A protein surface that mixes charged side chains with nonpolar ones poses an awkward problem: a binder has to cover the greasy parts without stripping water from charges it cannot pair. The surface here belonged to uridine kinase from Actinomycetes, and the binder was a 63-residue minibinder with two helices. All structures and binding effects below were predicted by a model and are not experimental findings.

Target sequence: MDFRELADLVLARRAAADRPIVVGISGYGGSGKSTLARALVEALPDAVRMRGDDFLDPYRSHRHSPDWDGVERERLVAEVLLPFREERPSEFRRFDWDAGALADPKPVPRADVMVVDLVGLFHPDALPALDLTVWCDVDLETATGRGRERDRAAGRDHDQLWAEVWEPNERAFDTAFAPREVAEVRFPTA

Starting binder: MEESEEEKKERFKRKAKKMFFLLRKYPRYLKKKKEKDGLTDEEVRRLFIRYAEFLIKKLKRSL

Each round mutated the parent, meaning the best binder up to that point.

## Round 1: K9→L, L47→R, K58→R

It seemed that K9→L, L47→R and K58→R, placed together in the starting binder, were highly favorable to predicted binding. The start could not be placed reliably on the target, but this variant could. On helix 2, R47 formed salt bridges with the target's E74 and D125. R58 hydrogen-bonded to the backbone of target V182 and A183 and lay against A183 and E184, despite the nearby positive R186. L9, on helix 1, made no lasting contact. The arginines were the likelier contributors, though neither was tested alone. All three mutations were carried forward.

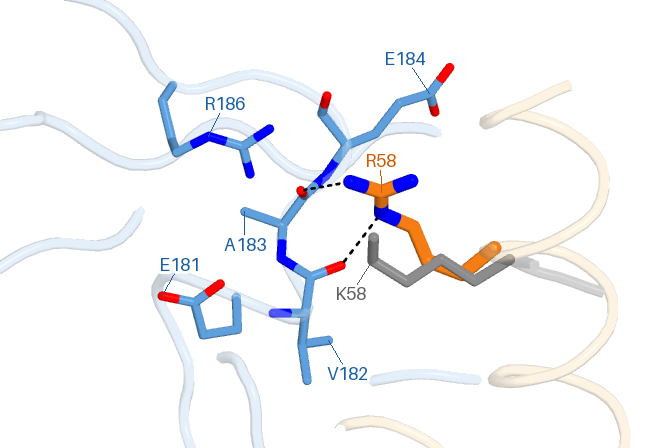
K58→R beside target E181, V182, A183, E184 and R186, with the old side chain gray, the new one orange and target residues blue. Each close-up shows one of several predicted models, with close polar atoms joined by dashes; the text counts only contacts that most of the models share.

## Round 2: L22→W

As long as L22→W was included, the binder was expected to underperform the parent. Leucine, on helix 1, had rested on the target's F177 and A178, whereas tryptophan lay on E181 and V182. Binder Y29 also left target F177 and gained packing on D125. The bulky indole probably shifted the helix, and new contacts elsewhere did not compensate.

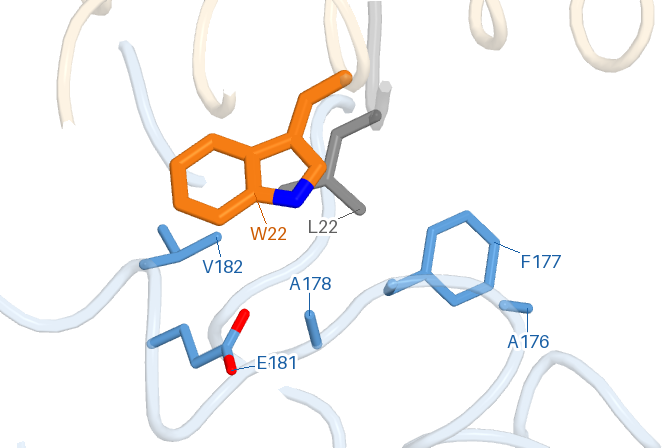
L22→W with target A176, F177, A178, E181 and V182.

## Round 3: M19→A

Basically, M19→A pushed predicted binding sharply downward. This helix 1 methionine had only grazed the target's E181 and V182, and alanine reached neither. Binder L22 and R58 also lost packing on target A178 and A183, respectively, so the long side chain may have supported the surrounding interface.

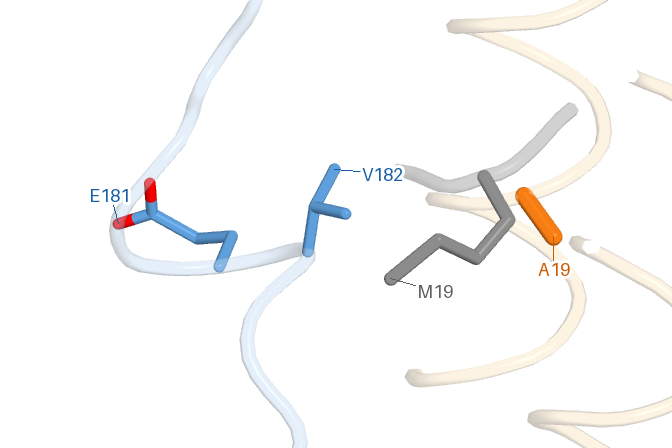
M19→A near target E181 and V182.

## Round 4: R61→F

Modeling suggested that, upon R61→F, the binder lost much of its affinity. Near the end of helix 2, arginine had packed against the target's R13 and E184 and formed a salt bridge with E184. Phenylalanine kept only the E184 packing. The ion pair was apparently worth more than relief from the like charge of R13.

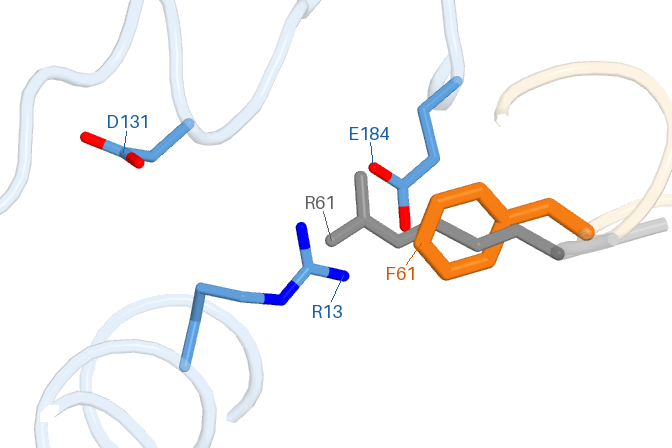
R61→F with target R13, D131 and E184.

## Round 5: Y29→V, R47→E, R61→H

Y29→V, R47→E and R61→H, placed in the parent, seemed very unfavorable to predicted binding. No reliable binding mode remained. Binder Y29, on helix 1, had hydrogen-bonded to the target's H123 and D125 and packed on H123 and F177, and valine has neither its hydroxyl nor its ring. E47 put an acid where arginine had paired with two target acids, and the mostly neutral H61 was a poor partner for target E184. Any of these could have contributed.

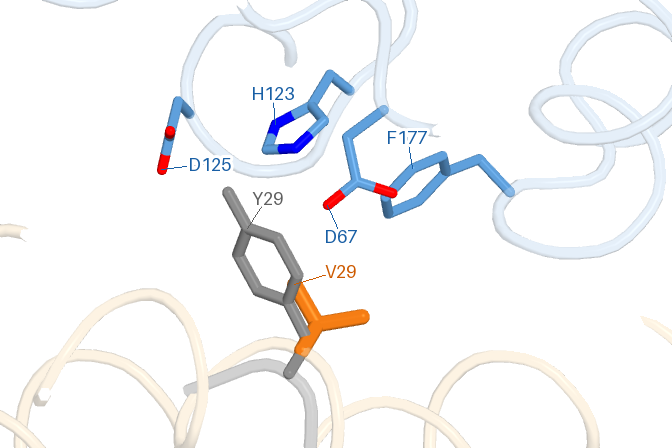
Y29→V with target D67, H123, D125 and F177.

## Round 6: Y29→I, F54→L, R61→H

With Y29→I, F54→L and R61→H included, the binder was expected to fall far behind the parent. Again the model found no dependable placement, even with binder R47 intact. Isoleucine could not supply tyrosine's hydrogen bonds, R61 was gone, and helix 2 lost the ring that had covered the target's L127 and V182. The separate costs were unresolved.

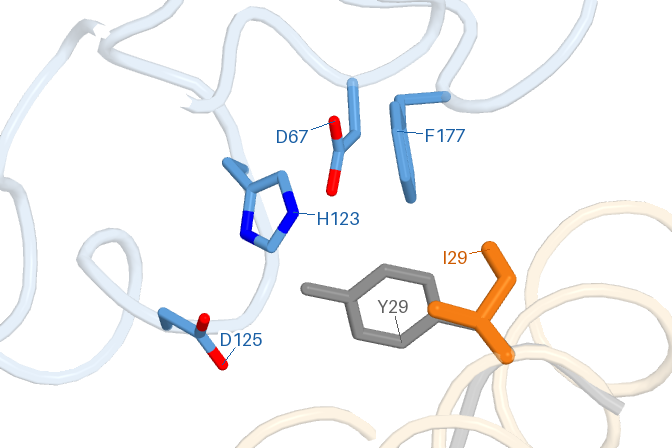
Y29→I, laid onto the parent's pose, with target D67, H123, D125 and F177.

## Round 7: F54→L

On its own, F54→L drove predicted binding steeply downward. Phenylalanine had spanned the target's L127 and V182, while leucine touched L127 and P128 and missed V182. Binder K25 and R58 lost hydrogen bonds to the backbone of target T175 and A183, respectively. This patch seemed to need the ring's reach as well as its nonpolar character.

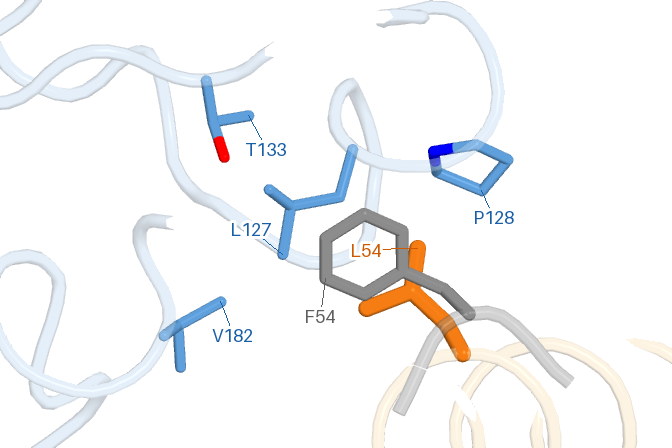
F54→L among target L127, P128, T133 and V182.

## Round 8: K25→L, F54→L

Modeling suggested that, upon K25→L and F54→L, the binder lost affinity. L54 again missed the target's V182. On helix 1, L25 gave up lysine's hydrogen bond to the backbone of target T175 and only brushed T175 and A176. The drop was milder than with F54→L alone, so K25→L may have softened it, though the contacts did not show how.

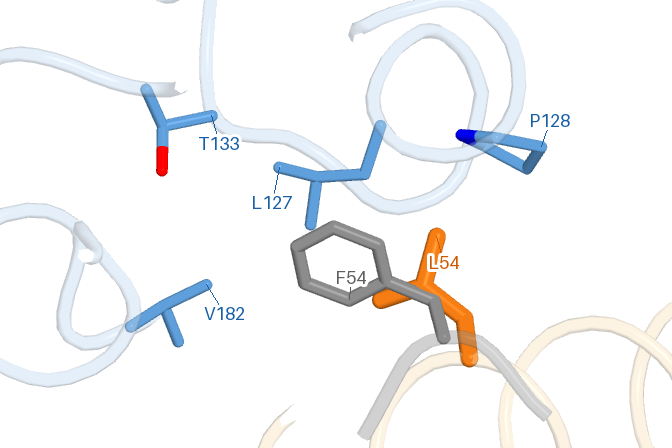
F54→L with target L127, P128, T133 and V182.

## Round 9: L22→F, Y51→M

It seemed that L22→F and Y51→M together were strongly unfavorable to modeled binding. The binder no longer settled into a trustworthy position. L22 had fitted against the target's F177 and A178, and Y51, on helix 2, against P124 and L127. Added bulk at the first site or a missing flat ring at the second could have been responsible.

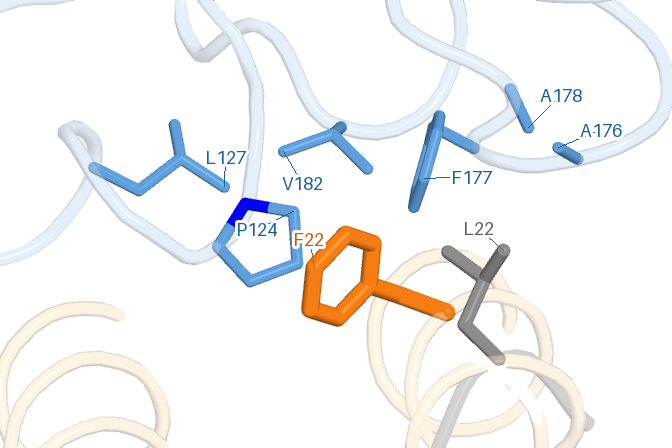
L22→F with target P124, L127, A176, F177, A178 and V182.

## Round 10: E2→K, R50→A

As long as E2→K and R50→A were included, the binder was predicted to outbind the parent. Position 2, in the N-terminal loop, had no stable contact with either side chain. On helix 2, R50 had scarcely reached the target's P128, whereas alanine packed against it. A methyl group plausibly suited the proline ring better than a long charged chain, although a charge effect from E2→K could not be excluded. Both mutations were kept.

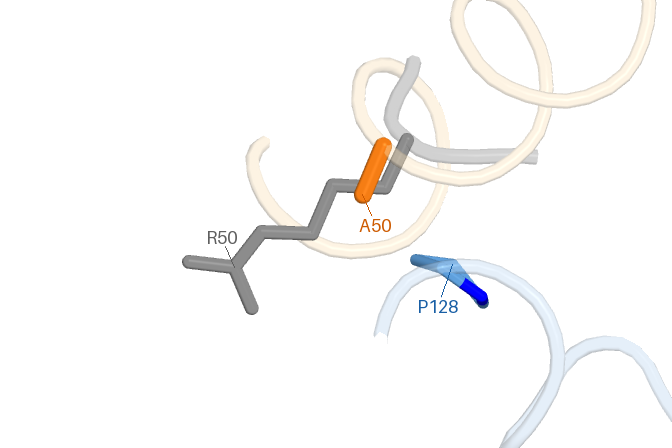
R50→A next to target P128.

## Round 11: K15→L

Basically, K15→L pushed predicted binding upward. In this parent, the helix 1 lysine had no persistent contact, and leucine only skimmed the target's E181. Binder R58, however, gained a hydrogen bond to the E181 backbone. The benefit may have been indirect, with leucine steadying the helix or helping to seat the arginine. This variant became the parent.

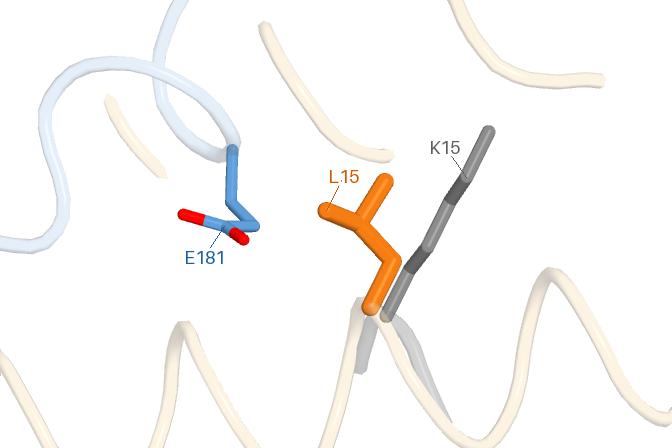
K15→L near target E181.

## Round 12: F20→V, K57→R

Modeling suggested that, upon F20→V and K57→R, the binder retained about the same affinity. Position 20, on helix 1, stayed clear of the target, and R57, on helix 2, gained only a glancing contact with target P128. Both appeared peripheral, and the parent was unchanged.

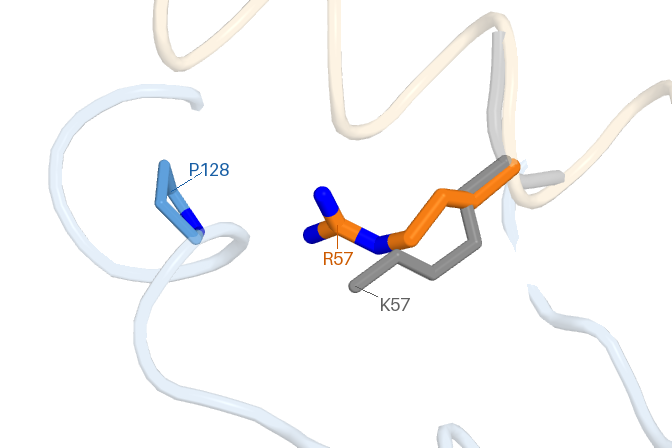
K57→R near target P128.

## Round 13: L22→W, K57→R

L22→W and K57→R, when placed in the parent, seemed unfavorable to predicted binding. Tryptophan kept the target's A178 but traded F177 for E181 and V182, while binder M19 lost V182 and binder K33 lost its salt bridge to target D125. R57 hydrogen-bonded to the backbone of target P128 but approached the positive R85. Round 2 made tryptophan the likelier cause.

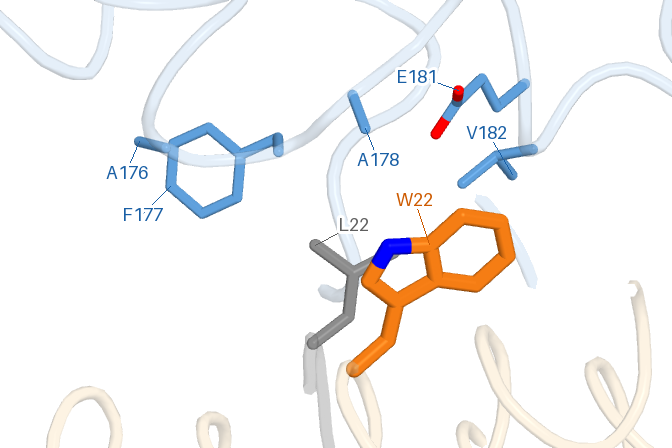
L22→W beside target A176, F177, A178, E181 and V182.

## Round 14: K25→E, R58→S

As long as K25→E and R58→S were present, the binder was expected to trail the parent badly. Position 25 now had no regular contact either way. R58 had hydrogen-bonded to the backbone of the target's E181, V182 and A183, whereas the short serine hardly reached V182. Binder M19 lost V182 as well. Removing the guanidinium group probably explained most of the decline, though it was not isolated.

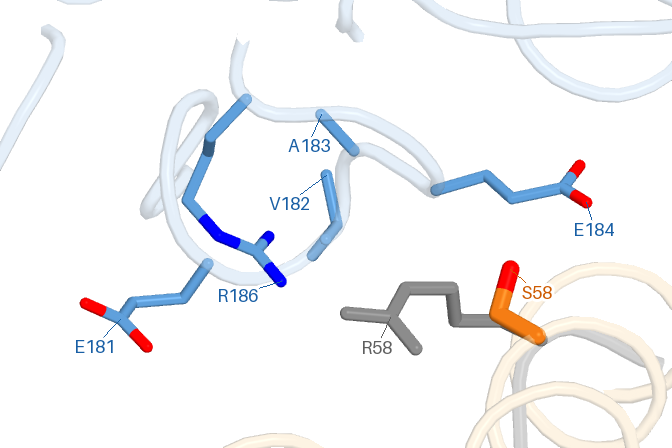
R58→S with target E181, V182, A183, E184 and R186.

## Round 15: L22→D, R58→K

Together, L22→D and R58→K sent predicted binding far downward. The model could not position this variant with confidence. Aspartate brought a charge to the spot that had met the target's nonpolar F177 and A178. Lysine kept the positive charge at 58 but lacked arginine's broad array of hydrogen-bond donors. Either could have mattered.

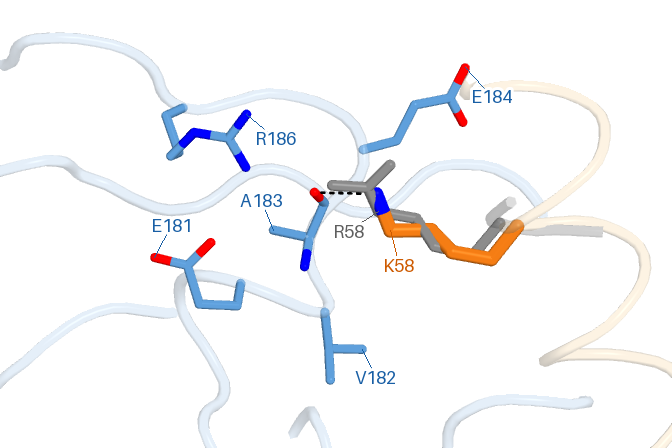
R58→K with target E181, V182, A183, E184 and R186.

## Round 16: M19→G, Y51→S

Modeling suggested that, upon M19→G and Y51→S, the binder suffered a large loss of affinity. No credible docked arrangement survived. The mutations removed the side chains that had covered the target's V182 and its P124 and L127, respectively, and glycine may also have loosened helix 1.

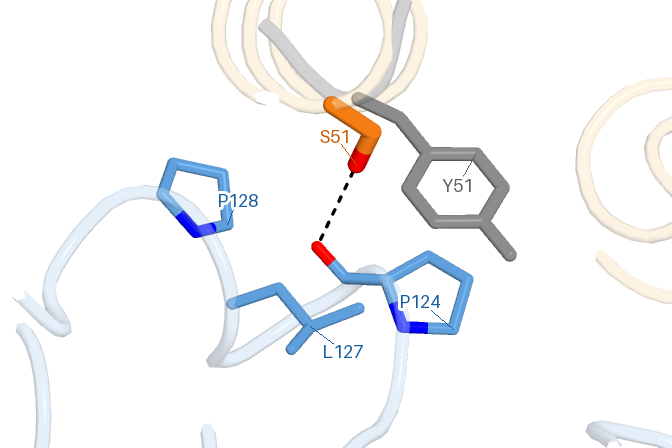
Y51→S with target P124, L127 and P128.

## Round 17: L22→W, P27→A, D37→Y

It seemed that L22→W, P27→A and D37→Y, all on helix 1, were jointly inconsequential for predicted binding. Tryptophan again left the target's F177 for E181 and V182, and binder M19 lost V182, while binder K18 gained a salt bridge to target E181. Neither A27 nor Y37 held a contact. Replacing a helix-straining proline, or removing an acid near target E74, may have offset tryptophan's earlier cost. The parent stayed.

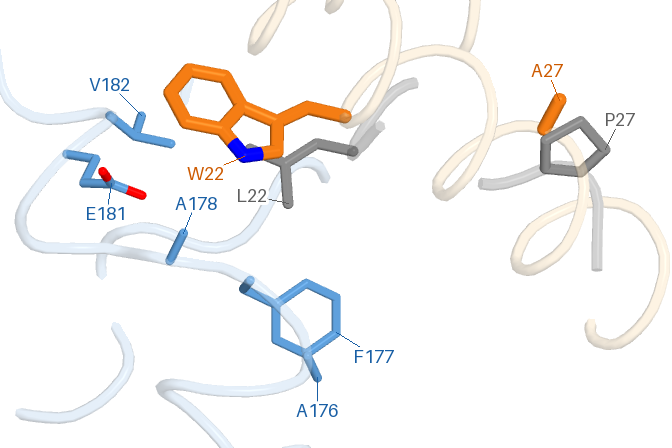
L22→W and P27→A, with target A176, F177, A178, E181 and V182.

## What the predictions favored

The best design came from round 11 and carried E2→K, K9→L, K15→L, L47→R, R50→A and K58→R. It had a confidently modeled interface and was predicted to bind far better than the start.

Final binder: MKESEEEKLERFKRLAKKMFFLLRKYPRYLKKKKEKDGLTDEEVRRRFIAYAEFLIKRLKRSL

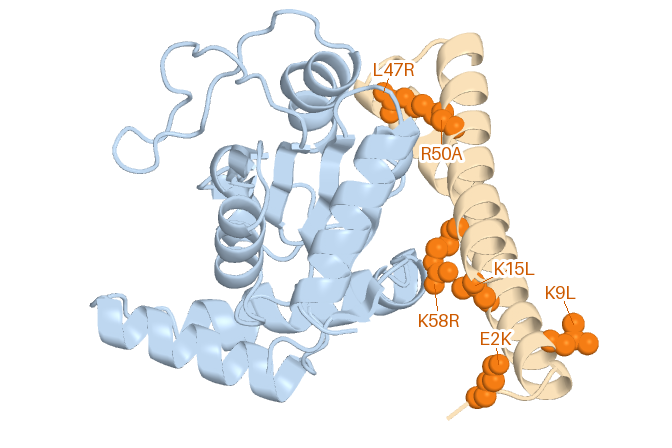
The final complex, with the target pale blue, the binder pale orange and side chains that differ from the start as orange spheres.

The predictions favored a fitted nonpolar center. Single mutations supported the binder's F54 ring over target L127, T133 and V182, the long M19 on V182, and the medium-sized L22 on F177 and A178. Leucine also beat lysine at binder position 15. Combined mutations were consistent with keeping the aromatic Y51 on target P124 and L127 and the small A50 against P128.

Around that center, the models favored cations and hydrogen-bond donors: binder R47 and K33 for target E74 and D125, Y29 for H123 and D125, R58 for the backbone of E181 to A183, and R61 for E184. Among these, only R61 was tested alone.

The models argued against shrinking binder positions 19 or 54, making 61 nonpolar and, in most settings, enlarging 22. With less certainty, they disfavored acids at 22 or 47 and replacing Y29, Y51 or R58, even with lysine for that arginine.